The target was a STAS domain-containing protein from Streptomyces.

Target sequence: MSLPASAGSTTDVGRLPFSGELDMDSVPGVSARAAELRANGATCLVLDVRHITFADSTAVNLLLQLRQDGPLTLRGPLPEQLFRLLELTGTLPMFEIDETGSTDAA

Starting nanobody, numbered sequentially rather than by an antibody scheme: EVQLVESGGGLVQPGGSLRLSCAASDYTFSNYAMGWYRQAPGKGREFVAAILSDGFTTYADSVKGRFTISRDNSKNTVYLQMNSLRAEDTAVYYCAALDIRDYSTRYWGQGTQVTVSS

Predicted structure:
Amino acid sequence: MSLPASAGSTTDVGRLPFSGELDMDSVPGVSARAAELRANGATCLVLDVRHITFADSTAVNLLLQLRQDGPLTLRGPLPEQLFRLLELTGTLPMFEIDETGSTDAA
Amino acid sequence: EVQLVESGGGLVQPGGSLRLSCAASDYTFSNYAMGWYRQAPGKGREFVAAILSDGFTTYADSVKGRFTISRDNSKNTVYLQMNSLRAEDTAVYYCAALDIRDYSTRYWGQGTQVTVSS
């Protein structure tokens, strides 16, 4: 049985759960998982940000890079600390945010 | 309260330059993300530029290439160099600070007026 080509997965959603601190220690792992999902045919990523307890400039860089690499949705609501960081840096409008969980469907 | 003091505003001709300063009184300045916002009469407050503690910067599209944010941690000061000013840049400019370790607290300055008039 041959593996299907990526062309048949144009609607595939790659999901990235996360909890804890999104910083220089954790960003490489999240970045690697995001790249893996896209390489395996995900045409949109959904990053679950609801359980992020801390984010810094490394997190902002990651989110911007993921958005530049392809379609990205943040499964919110955003934790207050992340929201304020994105608001202060003026990057908040750059992200699609799913506050209601409409992207939660299997 | 009196933790952020803006200065450098004034009247300038179109095409001119101004440099805004925002001095912070707190010795933990290096832990703050700093930003500039502006509010024109009858409009909402809008983002202009931000600089994080590690030097990472962002800019609103409307000012990119004309404005430069920088910080001098030895003076607890953030700057906004504004070049090629236009009438639509006329606003009260506010400095803002956010402690990246305790994001429950956000500080604002009292603002400084910038007027670009031909």

All structures and outcomes here were predicted by computer, and none was verified in the laboratory.

The first mutant of the starting template was M34→F + G35→M + A50→L. In the binder's CDR1, M34 had no stable contact and G35 grazed target L88, while A50 in CDR2 rested on target T89. The mutant ranked far worse. It yielded no reliable pose to inspect, but bulky side chains at 35 and 50 may have left too little room for those two target residues.

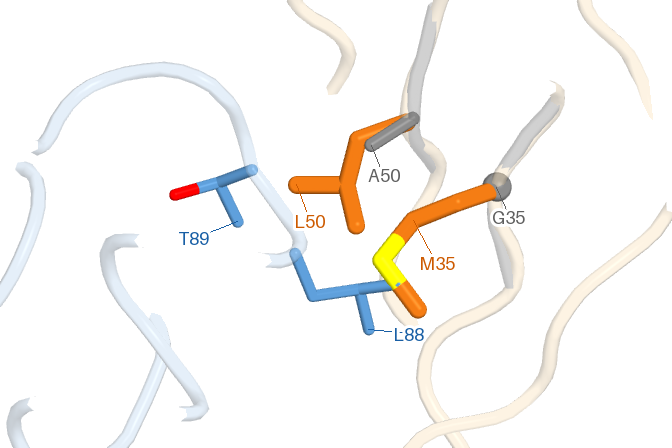
A50→L and G35→M on the template's pose near target L88 and T89, with old side chains gray, new ones orange and target residues blue. Here and below, any dashes link polar atoms that lie close in one sampled model; the text counts only contacts that most of the models share.

G35→D + L52→S + Y103→N altered all three CDRs. G35 lay beside target L88, L52 pressed against target S57, L85 and T89, and Y103 leaned on target Q81 while its backbone hydrogen-bonded to target R84. The combination was predicted to weaken binding greatly. The binder could not be placed with confidence, perhaps because serine gave up hydrophobic packing and aspartate put a charge beside a leucine.

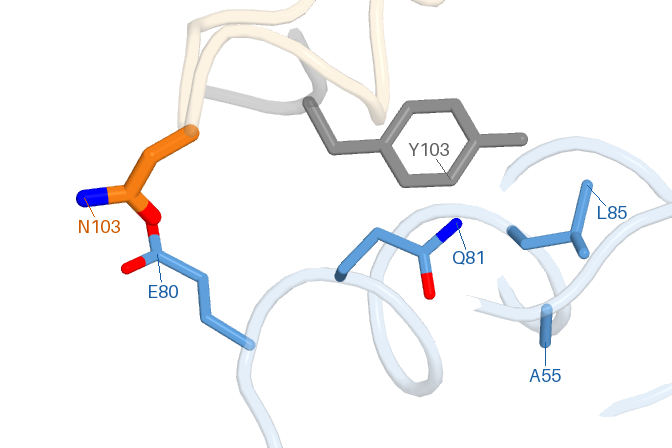
Y103→N on the template's pose, near target E80, Q81 and L85.

L52→F + Y103→R + S104→G replaced the same leucine and tyrosine, along with a CDR3 serine that had no lasting target contact. This mutant outperformed the start in silico and became the template. F52 kept the leucine's partners, R103 and G104 only brushed the area around target Q81 and R84, and binder I100 gained packing against target F54. The aromatic ring at 52 may have filled its site more fully, though its contribution was not isolated.

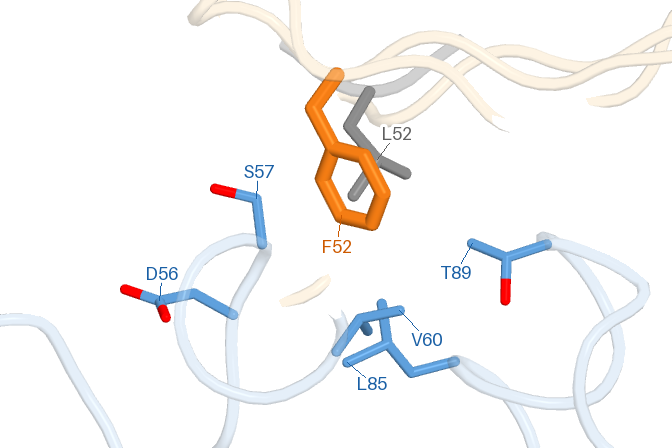
L52→F among target D56, S57, V60, L85 and T89.

Next came D54→R + F56→Y + G104→R. In CDR2, binder D54 hydrogen-bonded to target S57 and binder F56 covered target S57, V60 and N61; G104 skimmed target Q81 and R84. Predicted binding diminished sharply. No dependable pose emerged. Arginine could not have replaced aspartate as a hydrogen-bond acceptor, and R104 may have repelled target R84.

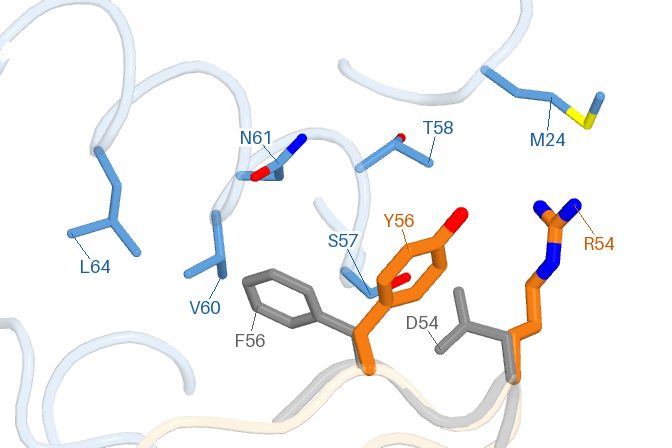
F56→Y and D54→R on the template's pose, near target S57, V60 and N61.

G104→D changed only the glycine lying lightly against target Q81 and R84. It ranked far worse than the template. Despite their opposite charges, D104 merely grazed target R84 and formed no salt bridge. The contacts did not explain so large a loss, although repulsion from nearby target E80 was one possibility.

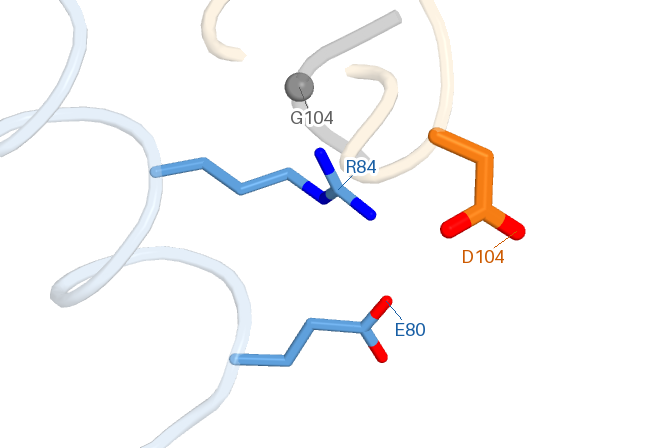
G104→D near target E80 and R84, with the template laid onto the mutant's pose.

R103→Y restored the original tyrosine where arginine had loosely touched target E80, Q81 and R84. The reversion underperformed in silico, so R103 stayed. Y103 made similarly faint contacts, adding target T53. Arginine's advantage may have come from longer-range attraction to target E80.

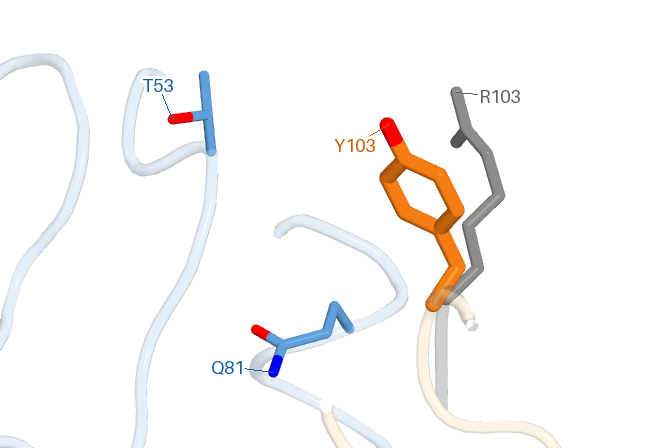
R103→Y beside target T53 and Q81.

In F52→S + T58→S + R101→L, each replaced residue had a partner: F52 sat on target S57, L85 and T89, binder T58 hydrogen-bonded to the target's T89 backbone, and R101 lay against target F54. The mutations were predicted to weaken binding severely, and the pose became uncertain. Losing the ring at 52 seemed the likeliest cause, since serine at 58 still offered a hydroxyl.

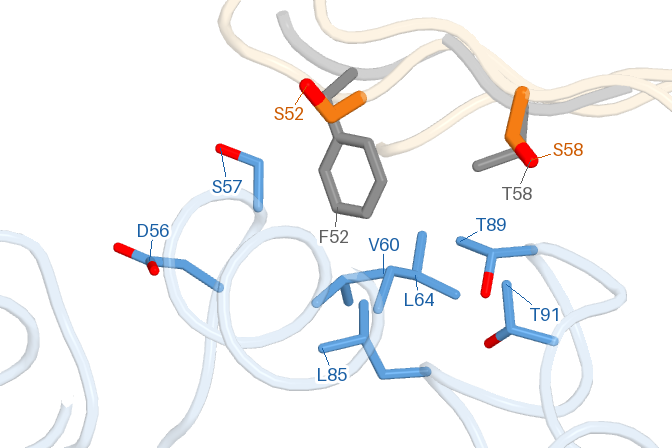
F52→S and T58→S on the template's pose, near target S57, L85 and T89.

A50→S + R101→L + R106→I involved the alanine on target T89, the arginine on target F54, and a CDR3 arginine salt-bridged to target E87. It ranked better, and all three mutations entered the template. S50 and L101 kept their predecessors' partners, while I106 nestled against target R84, E87 and L88. Binder Y37 lost its packing on target L88, as did binder I100 on target D56. Nonpolar contact at 106 may have been worth more than the salt bridge, especially as R106 had sat near the like-charged target R84 in the starting design.

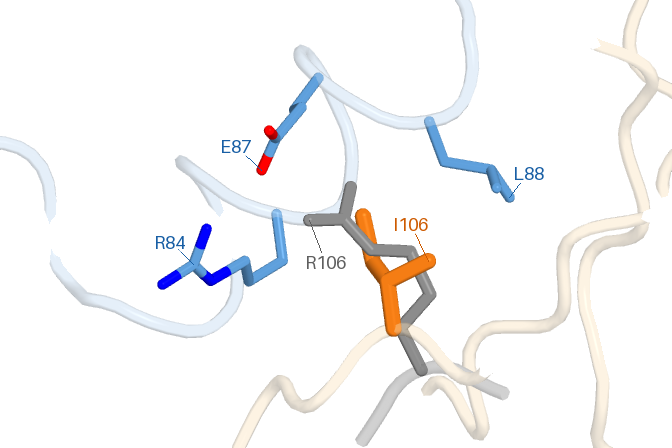
R106→I against target R84, E87 and L88.

A33→M + A97→M + L98→V enlarged two alanines that just reached target L88 and shortened the CDR3 leucine resting on target R84, L85 and L88. In silico, it underperformed by a wide margin. M33 packed against target L88 and T89, but M97 found no stable partner and V98 only brushed L88. Binder Y37 lost its hydrogen bond to the target's E87 backbone, and binder S50 and I100 lost packing too. Valine was probably too short, and the methionines may have displaced their neighbors.

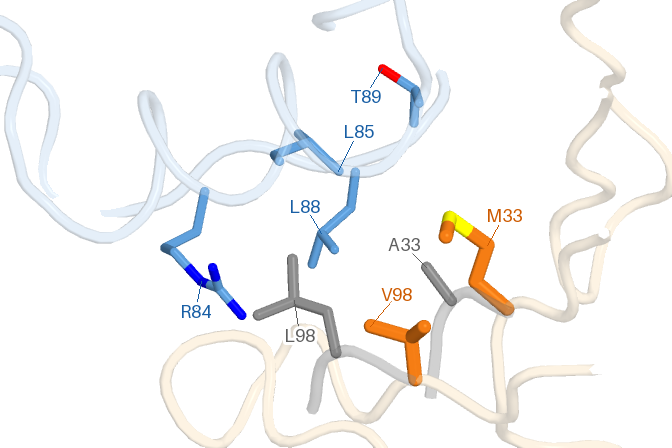
L98→V and A33→M near target R84, L85, L88 and T89.

A33→S + G35→L + I106→L also centered on target L88, which A33 and G35 touched lightly and I106 contacted along with target R84 and E87. The mutant ranked far worse and had no trustworthy pose. Every substitution of G35 had accompanied a steep drop, suggesting a lack of space there, though other mutations were always present.

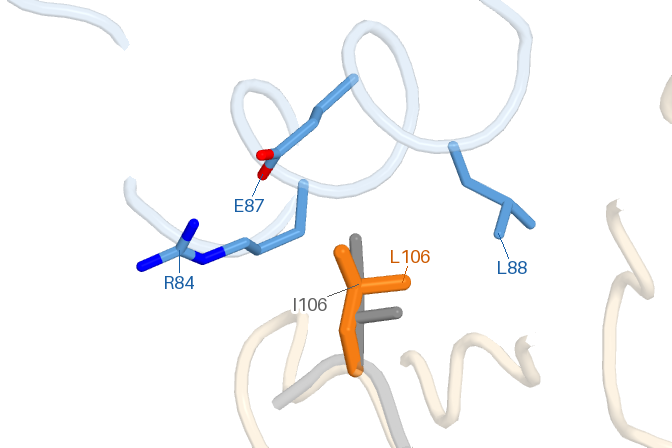
I106→L on the template's pose, near target R84, E87 and L88.

D54→W put a large aromatic in place of the binder aspartate that hydrogen-bonded to target S57. This alone was predicted to diminish binding greatly. W54 lay against target S57 and N61 without that bond, and the pose shifted. Some new contacts formed, but binder F52 left target L85 and binder Y37 lost its bond to the target's E87 backbone. The small polar residue had apparently helped hold the whole interface in register.

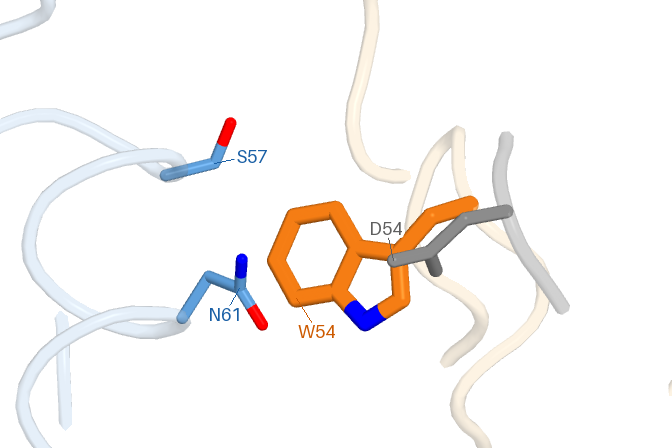
D54→W near target S57 and N61, with the template laid onto the mutant's pose.

L101→R returned arginine to the CDR3 position where leucine packed against target F54. It was predicted to strengthen binding and was carried forward. R101 only skimmed that phenylalanine, but binder I100 regained its contact with target D56, whose negative charge may also have favored arginine. The earlier gain from A50→S + R101→L + R106→I therefore probably came from position 50, 106 or both.

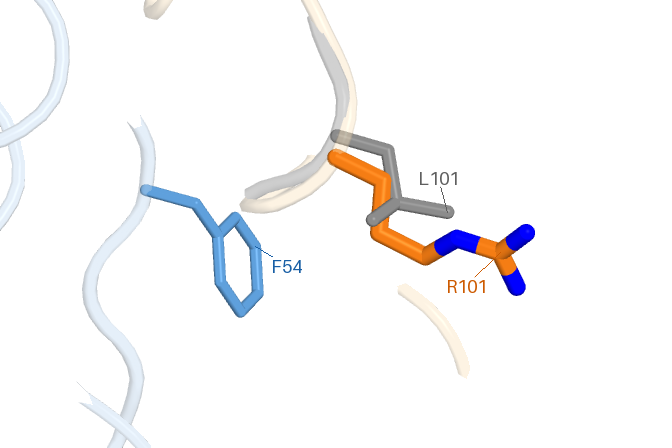
L101→R beside target F54.

S50→T + F56→R + L98→E added a methyl next to target T89 and put charges at two hydrophobic positions: binder F56, on target S57, V60 and N61, and binder L98, on target R84, L85 and L88. The ranking was far worse. The binder adopted a different pose, with T50 scarcely reaching target T89 and R56 contacting target L64, Q65 and Q68. E98 hydrogen-bonded to target S57 but sat near the like-charged target D56. The new polar bonds seemingly could not make up for the lost hydrophobic packing.

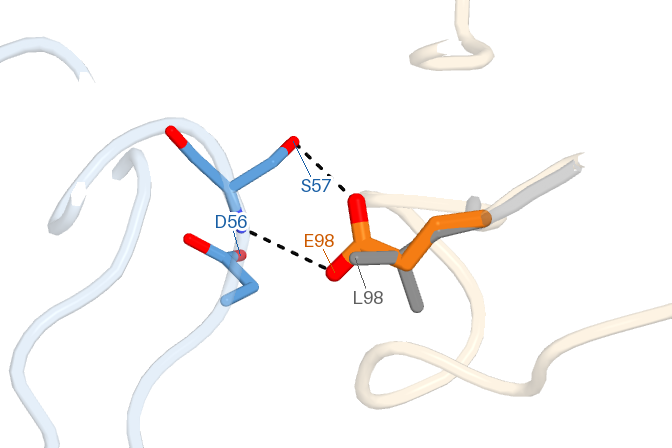
L98→E near target D56 and S57, with the template laid onto the mutant's pose.

F52→Y + D54→N + F56→L made conservative changes to the CDR2 residues surrounding target S57, whose two rings also reached target V60, N61, L85 and T89. It underperformed heavily in silico, with no credible pose. An added hydroxyl, a lost charge and a lost ring may together have been too much for a closely fitted loop.

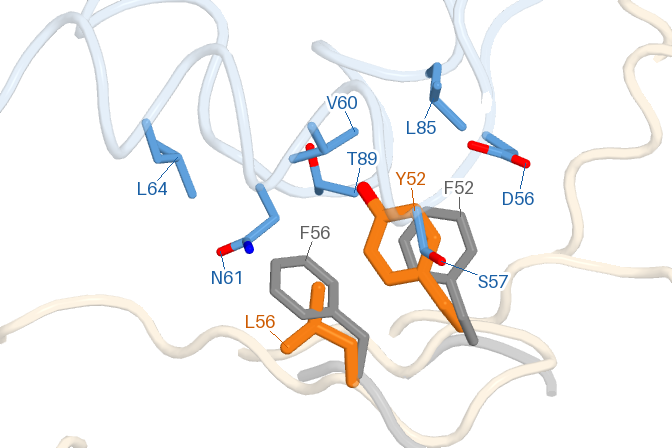
F52→Y and F56→L on the template's pose, near target S57, V60, N61 and L85.

A33→G + S50→R + F52→L changed the alanine bordering target L88, the serine on target T89 and the ring on target S57, L85 and T89. Binding was predicted to weaken drastically, and no pose could be assigned reliably. Because leucine at 52 had been compatible with the starting pose, suspicion fell more on the long, charged arginine at 50.

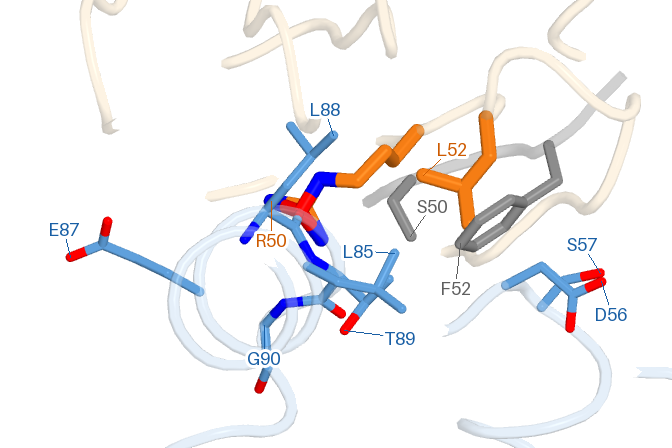
F52→L and S50→R near target S57, L85, L88 and T89.

G104→S brought back the original serine where glycine faintly touched target R84. It ranked about the same, and the template kept glycine. S104 packed against target E80 and R84 and hydrogen-bonded to the target's Q81 backbone, while its own backbone bonded to R84. These bonds may simply have repaid the cost of stripping water from polar groups.

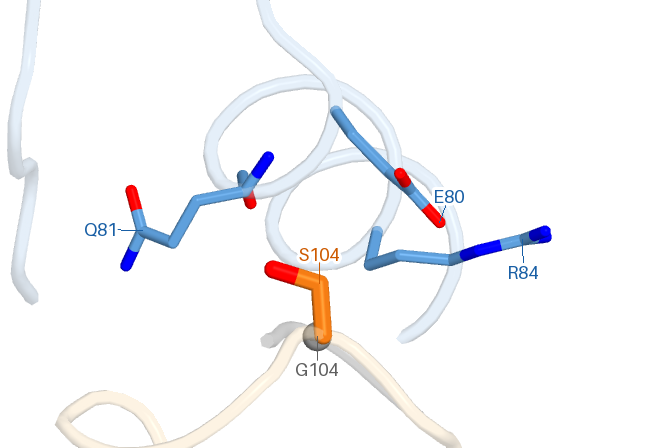
G104→S near target E80, Q81 and R84.

The best design overall carried A50→S + L52→F + Y103→R + S104→G + R106→I. It ranked far better than the start, and its interface was predicted with confidence.

Final sequence: EVQLVESGGGLVQPGGSLRLSCAASDYTFSNYAMGWYRQAPGKGREFVASIFSDGFTTYADSVKGRFTISRDNSKNTVYLQMNSLRAEDTAVYYCAALDIRDRGTIYWGQGTQVTVSS

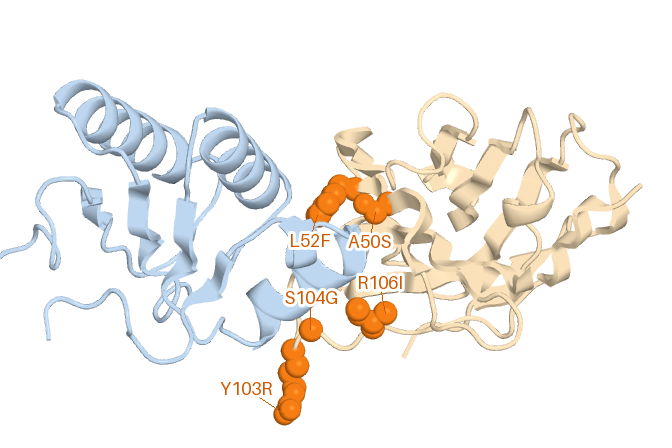
The final complex, with the target pale blue, the binder pale orange and side chains that differ from the start as orange spheres.

The predictions favored a binder that covered the target's R84 to T89 stretch with hydrophobic side chains: F47, F52, L98 and I106. Binder F56 extended this packing to target S57, V60 and N61, and binder I100 to target F54 and D56. Hydrogen bonds ran from binder Y37 to the target's E87 and L88 backbone, from binder T58 to the target's T89 backbone, and from binder D54 to target S57. Arginine was preferred at binder positions 101 and 103 despite its light contacts, and either glycine or serine suited 104.

In the binder, the clearest things to avoid were tryptophan at 54 and aspartate at 104, each disfavored on its own. With less certainty, since the mutations came in groups, the predictions also favored keeping 33, 35 and 50 small, and avoiding serine at 52 and shorter or charged side chains at 56 and 98.